# Reading side-chain swaps in an antibody against an actinomycete transcriptional repressor

How do you hold on to a surface that is already comfortable in water? The site on this actinomycete transcriptional repressor is a set of helices and loops rich in serine, threonine and arginine, with small nonpolar patches between them. A binder that covers those polar groups has to replace the hydrogen bonds they make with solvent.

Target sequence: MTTGHDATLTDQVRRAGMRATPGRVAALDFLRSHPHSTAAEVHAGIAARLPSLSMQSVHNVVNDLTEKGLLRRVDVPGAARYETQTGDNHHHIRCVFCHRIEDVECVTGEAPCLTPAAHASMPVLLSADVTFQAICAQCAELRESA

Starting antibody Fv: VH: QVQLQESGPGLVKPSETLSLTCTVSGFSVSDFAGHWVRQAPGKGLEWLGVIIPLGGTLYNTPFTSRLTISVDTSKNQFSLKLSSVTAADTAVYYCARLDEDEDDHWGQGTLVTVSS VL: EIVLTQSPDFQSVTPKEKVTITCRASQSVYYDLHWYQQKPDQSPKLLIKHADELESGIPSRFSGSGSGTDFTLTINSLEAEDAATYYCQQRDTAKFTFGQGTKLEIK

The two are predicted to dock like this:
Amino acid sequence: MTTGHDATLTDQVRRAGMRATPGRVAALDFLRSHPHSTAAEVHAGIAARLPSLSMQSVHNVVNDLTEKGLLRRVDVPGAARYETQTGDNHHHIRCVFCHRIEDVECVTGEAPCLTPAAHASMPVLLSADVTFQAICAQCAELRESA
Amino acid sequence: QVQLQESGPGLVKPSETLSLTCTVSGFSVSDFAGHWVRQAPGKGLEWLGVIIPLGGTLYNTPFTSRLTISVDTSKNQFSLKLSSVTAADTAVYYCARLDEDEDDHWGQGTLVTVSS
Amino acid sequence: EIVLTQSPDFQSVTPKEKVTITCRASQSVYYDLHWYQQKPDQSPKLLIKHADELESGIPSRFSGSGSGTDFTLTINSLEAEDAATYYCQQRDTAKFTFGQGTKLEIK
């Protein structure tokens, strides 16, 4: 049961240079058990405990946590999604029909795992994010039956 | 600019229902929780309850049987009804937006007197 | 139900002096403790959010400290305009609560 006051998460937020507010701690805790959630899903998941935290505040929370390196933003069609698994250069695979997202390991295990052709104006490469588009087994079976 | 303004009768008879409306501008009641707080003359602030987007409500425990907070999104308003009032319910009533990250915004308050 | 107890209830103070007001919570509210100023016939005004974050437009003579159950509001050099009633408030639980208030008057 998560109350939004997990001592480990509180310490993580402080070490990142932020006040460990209940909204920040609750969002991190929710995303720890619900990876690849949108800001709206995070808000819905913590709203019963923090009913006065607005959707605008949740957007600010996830953006600030991402900026400080405690969340990773996964850019997929639709709303951005977030996860607490950071620091590795894993990628994502998305079913184009049911929109399920799963993690895929980076072959090299390190960022950046892809090297673009030389780019004089942006020579410092920080990361490479890949999202594979696929059809999951369940959706593939449904399409064959139809 | 964010503004909240309370309106309603300033005098209510004992045993009747106190009814107040908060009219809001500068934000949508569908985006922020709406709070009611009251203050009896010469006394401290007392939180009454909240309505959240989508219409869920929470009430301070002593008021759960008498208090109803509702929202009208088409008018950008939220309202308070307190039934079975007594002289102890005489107070200044405030509506407010009390968000975790955004600034506070309070109405100017309206005095409601419960008297025969 | 979280009870917030302020001390003192009342204080008569001299301008330019340091004023300290305390707030004790009946259980931990972590950093979700906020301070308000209320002058006669006015709405409460938020001074400090999350124990120690000064709100925009609030003079720097105001500061807050504490976490968990024990919190302090400090006015480092009192000015005449600071005569008011001060409330602490917690937002850690879904139902908010206020302290009973501390009234400051100028000698």

All structures and outcomes here come from a structural model, so they are plausible predictions that have not been checked by experiment. Antibody residues carry a VH or VL label, unlabelled ones belong to the target, and numbering is sequential along each chain. Each trial is compared with the working design, meaning the best variant up to that point.

## Trial 1: VL Asp92→Trp

VL Asp92, in CDR-L3, forms a hydrogen bond with the target's His5 and a salt bridge with Arg49. With tryptophan there, the antibody is predicted to bind worse, so the swap is dropped. The model cannot place this variant reliably. Losing the salt bridge may cost more than the large ring recovers in this setting.

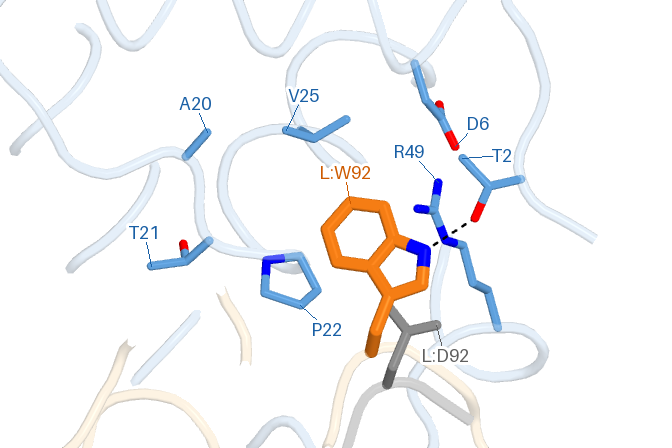
VL Asp92→Trp, with the old side chain in gray, the new one in orange, and target residues including Pro22, Val25 and Arg49 in blue. Throughout, dashed lines are the polar contacts of just the one model drawn; the text counts only contacts that most of the models share.

## Trial 2: VH Gly56→Asp

VH Gly56, in CDR-H2, has no consistent contact with the target. Aspartate is predicted to impair binding, and glycine stays. No dependable pose emerges to explain this, though glycine can adopt backbone angles that are costly for other residues.

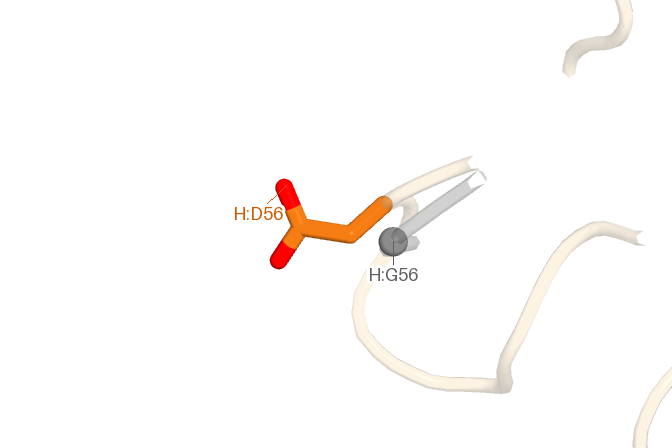
VH Gly56→Asp, overlaid on the earlier design's pose, with no target residue near enough to draw.

## Trial 3: VH Asp101→His

In CDR-H3, VH Asp101 rests against Ser57 on a target helix. The histidine variant is expected to be a weaker binder and is set aside. Its placement is uncertain, but a ring may be too bulky this close to the helix.

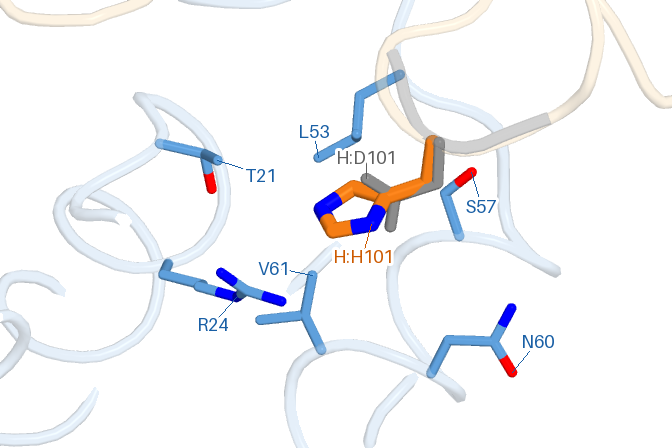
VH Asp101→His, shown with target residues including Ser57, Asn60 and Val61.

## Trial 4: VL Tyr31→Glu

VL Tyr31, in CDR-L1, lies against Arg14 and Arg19 and hydrogen-bonds to Arg14. Glutamate is predicted to be damaging here, so the working design keeps tyrosine. There is no trustworthy geometry for the variant. In this background, a complementary charge apparently does not make up for the ring's packing.

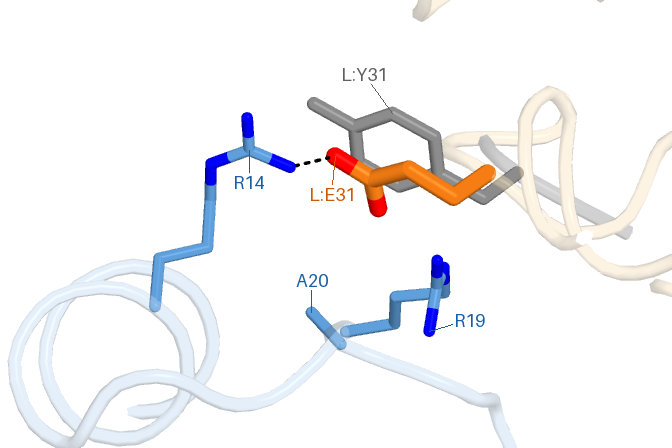
VL Tyr31→Glu beside the target's Arg14, Arg19 and Ala20.

## Trial 5: VL Tyr30→Gln

The neighboring VL Tyr30 leans on His5. Changing it to glutamine is predicted to impair binding, and the swap is discarded. The new contacts are unresolved, but a flexible amide is probably a poor substitute for a broad aromatic face.

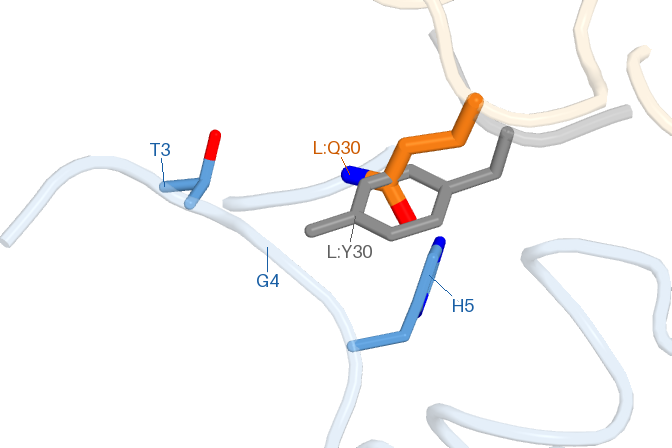
VL Tyr30→Gln with the target's Thr3, Gly4 and His5.

## Trial 6: VL Tyr30→Asp and VL Asp92→Phe

Both original residues touch His5, and VL Asp92 also pairs with Arg49. The double variant is predicted to bind worse, leaving the starting sequence as the working design. The model settles on no clear arrangement. Replacing both partners of His5 may loosen that edge of the interface, but the two effects cannot be separated.

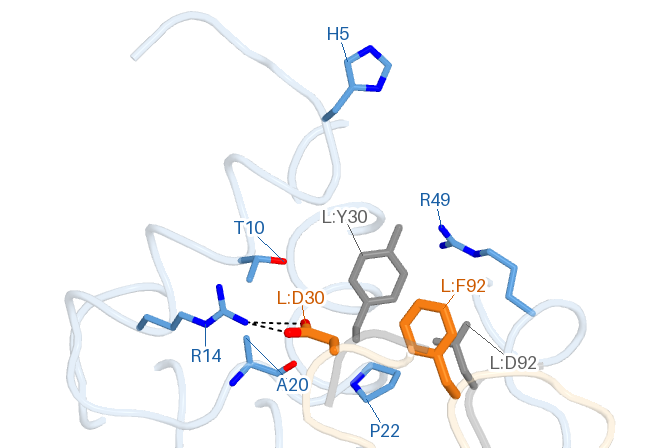
VL Tyr30→Asp and VL Asp92→Phe, with target residues including His5, Arg14, Pro22 and Arg49.

## Trial 7: VH Asp101→Thr and VL Asp92→Trp

This trial replaces VH Asp101, which touches Ser57, and VL Asp92, which engages His5 and Arg49. Together the swaps are predicted to improve binding, and both enter the working design.

VH Thr101 nestles against Ser57 and Asn60 and hydrogen-bonds to both, while its backbone also bonds to Ser57. VL Trp92 covers Asp6, Pro22 and Val25. Nearby, VH Glu100 gains hydrogen bonds to Thr21 and the Gly23 backbone, whereas VL Tyr30 leaves His5 and VL Tyr31 leaves Arg19.

Tryptophan alone is unfavorable in trial 1, so adding threonine makes the difference in that background, probably because its compact hydroxyl-bearing side chain suits the polar helix. Threonine is not tested alone, which leaves the tryptophan's contribution open.

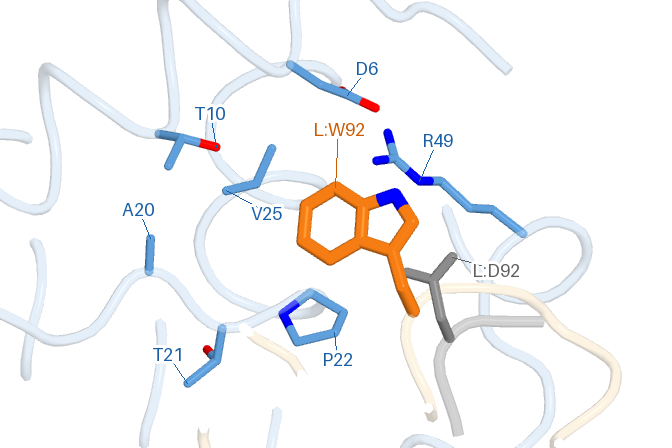
The VL Asp92→Trp swap among target residues including Asp6, Pro22, Val25 and Arg49.

## Trial 8: VH Gly56→Asp

VH Gly56 still has no regular target partner in the updated design. Aspartate is again predicted to be damaging and is left out. It makes no lasting contact itself. Elsewhere, VH Val50 meets Pro51, but VL Tyr30 loses Asp6 and Ala7, and VL Tyr31 loses Thr10. That suggests an indirect effect on how the Fv sits.

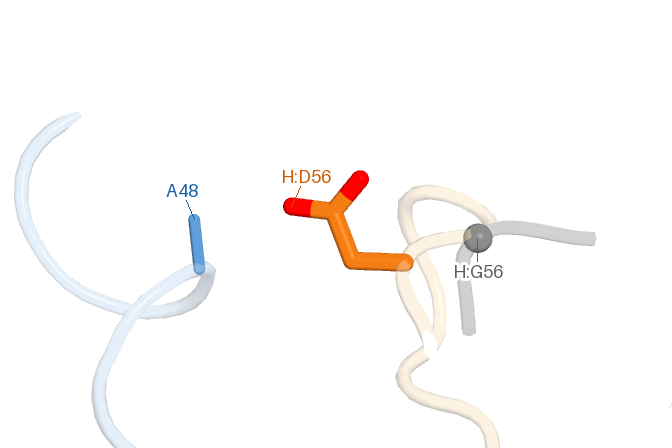
VH Gly56→Asp, shown with the target's Ala48.

## Trial 9: VL Tyr30→Val

VL Tyr30 now spreads across Asp6, Ala7 and Thr10. The valine variant is predicted to bind worse, so tyrosine remains. The model offers no reliable pose, but the short, branched side chain may be unable to span this patch.

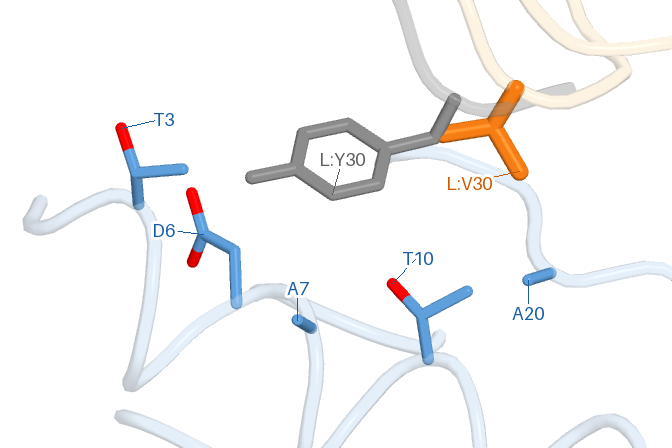
VL Tyr30→Val with target residues including Asp6, Ala7 and Thr10.

## Trial 10: VL Tyr31→Glu

In the working design, VL Tyr31 contacts Thr10 and Arg14 and hydrogen-bonds to the latter. This time glutamate is predicted to be advantageous, and it is carried forward. VL Glu31 forms salt bridges with Arg14 and Arg19, along with a hydrogen bond to the Ala20 backbone.

The only sequence differences from the trial 4 variant are VH Thr101 and VL Trp92. That pair plausibly seats CDR-L1 where the carboxylate can use both arginines. A swap's value can depend on the rest of the interface.

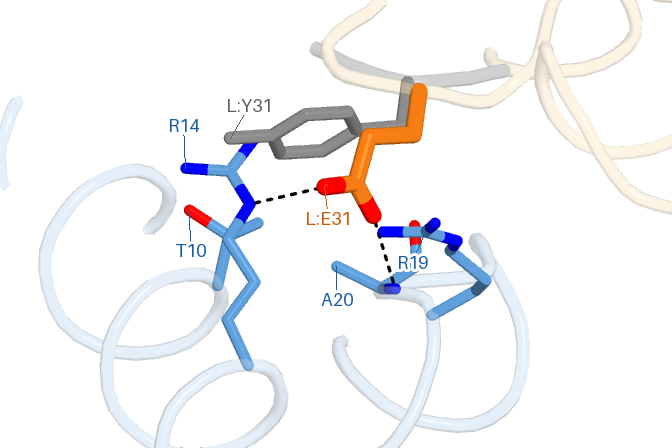
VL Tyr31→Glu with the target's Thr10, Arg14, Arg19 and Ala20.

## Trial 11: VH Glu100→Lys

VH Glu100, in CDR-H3, lies against Thr21 and Leu53 and hydrogen-bonds to Thr21 and the Gly23 backbone. Lysine is predicted to impair binding severely and is rejected. The variant has no well-defined pose, but chemistry suggests a reason. Lysine's charged amine cannot accept hydrogen bonds as a carboxylate does, and it would bring positive charge near Arg24.

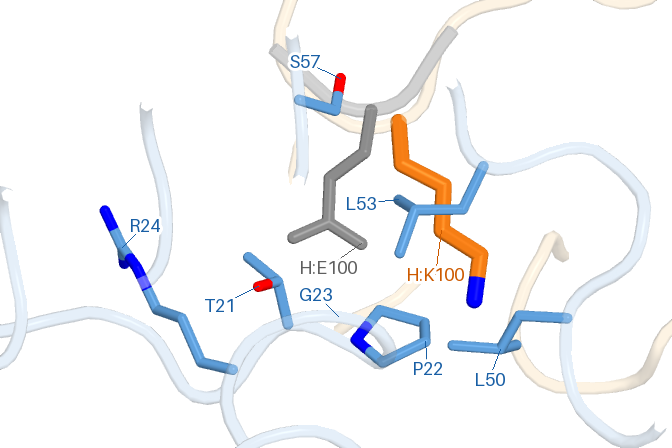
VH Glu100→Lys, overlaid on the earlier design's pose, with target residues including Thr21, Gly23, Arg24 and Leu53.

## Trial 12: VH Thr101→Asn

VH Thr101 hydrogen-bonds to both Ser57 and Asn60. With asparagine, the Fv is expected to be a weaker binder, and threonine is retained. VH Asn101 bonds to Ser57 and still touches Asn60, but without a hydrogen bond to it. VH Glu102 also loses its own bond to Asn60 and its contact with Gln56. The longer side chain seems to satisfy Ser57 at the expense of the surrounding network.

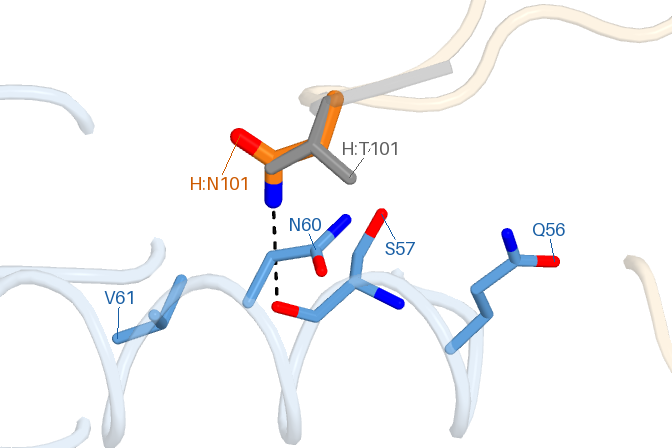
VH Thr101→Asn beside the target's Gln56, Ser57, Asn60 and Val61.

## Trial 13: VL Tyr30→Ile

Isoleucine replaces the VL Tyr30 ring that covers Asp6, Ala7 and Thr10. The swap is predicted to be tolerated, with binding about unchanged, and the working design stays as it is. VL Ile30 only grazes Thr2, Thr10, Arg14 and Ala20. Given the valine and glutamine results, nonpolar bulk may matter more than aromaticity, though such faint contacts explain little.

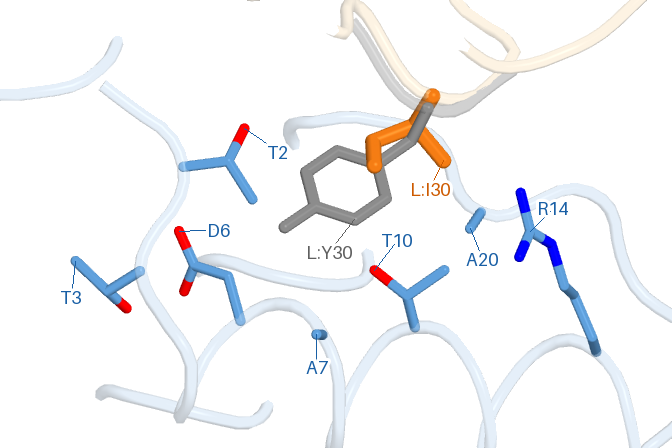
VL Tyr30→Ile with target residues including Thr2, Thr10, Arg14 and Ala20.

## Trial 14: VL Tyr30→Asp

The same VL Tyr30, resting on Asp6, Ala7 and Thr10, becomes aspartate. This variant is predicted to bind far worse and is not kept. Its position on the target is unclear. Aspartate removes the nonpolar bulk and may also repel Asp6, so the charge that suits VL position 31 in this design does not transfer next door.

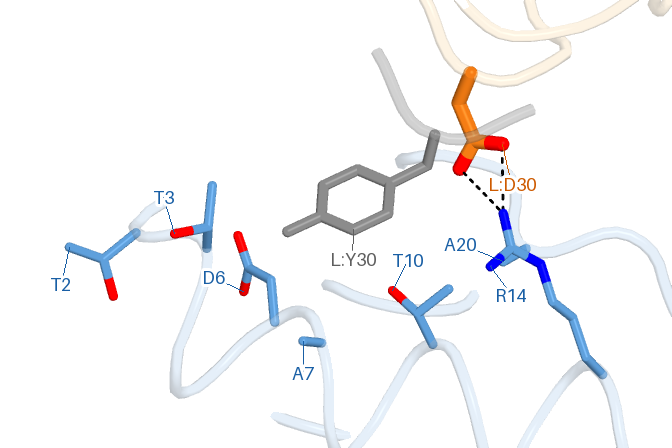
VL Tyr30→Asp with target residues including Asp6, Ala7, Thr10 and Arg14.

## Trial 15: VH Glu100→Tyr

Tyrosine takes the place of VH Glu100, the partner of Thr21, Gly23 and Leu53. The swap is predicted to be highly damaging, so glutamate stays. The ring finds Pro22, Leu50, Ser52 and Leu53, but the hydrogen bonds to Thr21 and Gly23 disappear. VH Thr101 also loses its hold on Asn60 and its backbone bond to Ser57. Extra packing appears to be a poor trade for this polar network.

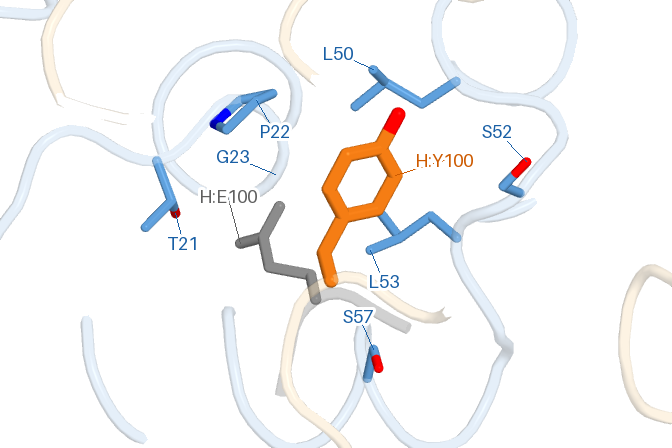
VH Glu100→Tyr among target residues including Thr21, Pro22, Leu50, Ser52 and Leu53.

## Trial 16: VH Ile52→Gly

VH Ile52, in CDR-H2, sits against Pro51. Removing its side chain is predicted to improve binding, and glycine joins the working design. VH Gly52 hardly reaches Pro51, but VH Val50 now contacts that proline, VH Leu54 meets His43, and VH Asp31 forms a backbone-to-backbone hydrogen bond with Met55. In exchange, VL Tyr30 loses Ala7, and VL Glu31 gives up its packing against Arg14 and its bond to Ala20. The isoleucine may act as a spacer whose removal lets VH settle closer.

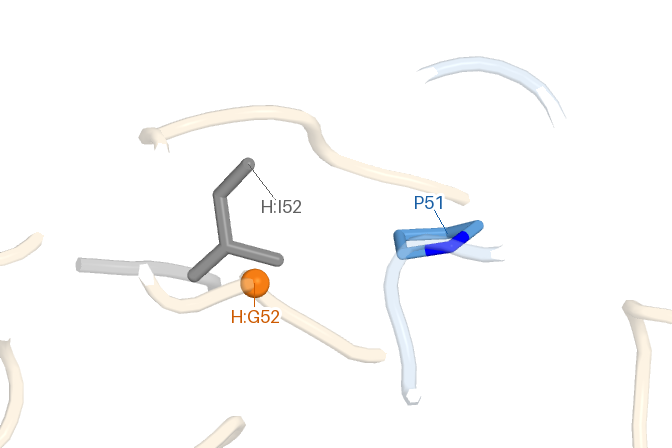
VH Ile52→Gly next to the target's Pro51.

## The resulting design

The best design overall combines VH Ile52→Gly, VH Asp101→Thr, VL Tyr31→Glu and VL Asp92→Trp. It is expected to be a far stronger binder than the start, and its interface is modelled with confidence.

Final sequence: VH: QVQLQESGPGLVKPSETLSLTCTVSGFSVSDFAGHWVRQAPGKGLEWLGVIGPLGGTLYNTPFTSRLTISVDTSKNQFSLKLSSVTAADTAVYYCARLDETEDDHWGQGTLVTVSS VL: EIVLTQSPDFQSVTPKEKVTITCRASQSVYEDLHWYQQKPDQSPKLLIKHADELESGIPSRFSGSGSGTDFTLTINSLEAEDAATYYCQQRWTAKFTFGQGTKLEIK

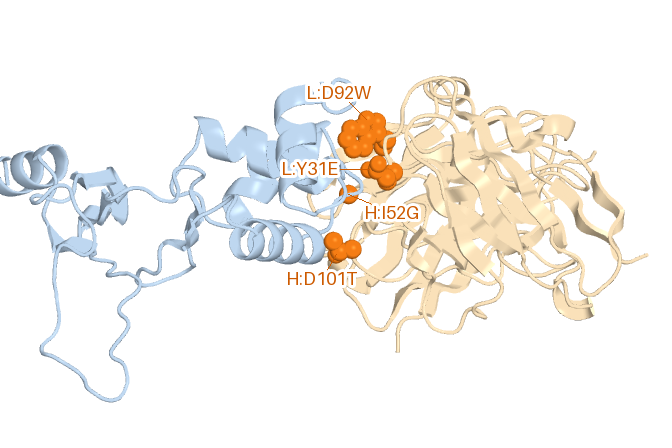
The whole final complex, with the target in pale blue, the antibody in pale orange, and side chains that differ from the start as orange spheres.

## What this target wants from a binder

The predictions favor a closely fitted polar CDR-H3. VH Asp99 bonds to Ser54 and Ser57, VH Glu100 to Thr21 and Gly23, VH Thr101 to Ser57 and Asn60, and VH Glu102 to Asn60. Among the residues tried, VH position 100 does best with a carboxylate and VH position 101 with a small hydroxyl-bearing side chain.

Around the target's Pro51 and Ser52, the model prefers glycine at VH position 52, with VH Val50 and VH Leu58 supplying nonpolar contact to the proline. VH His35 hydrogen-bonds to Ser52, and VH Leu54 covers the nearby helix at His43, Ala44 and Ala47.

On the VL side, the favored design meets the arginines with acids: VL Glu31 pairs with Arg14, while VL Asp52 and VL Glu53 pair with Arg19. VL Trp92 lies over His5 and the stretch from Ala20 to Pro22, and VL position 30 suits a bulky residue such as tyrosine or isoleucine. VL Glu31 and VL Trp92 depend on context, since each alone is predicted to weaken the starting antibody's binding.

The predictions argue most strongly against lysine or tyrosine at VH position 100 and aspartate at VL position 30. They also disfavor histidine or asparagine at VH position 101, glutamine or valine at VL position 30, and aspartate in place of VH Gly56, even though that glycine has no steady partner on the target.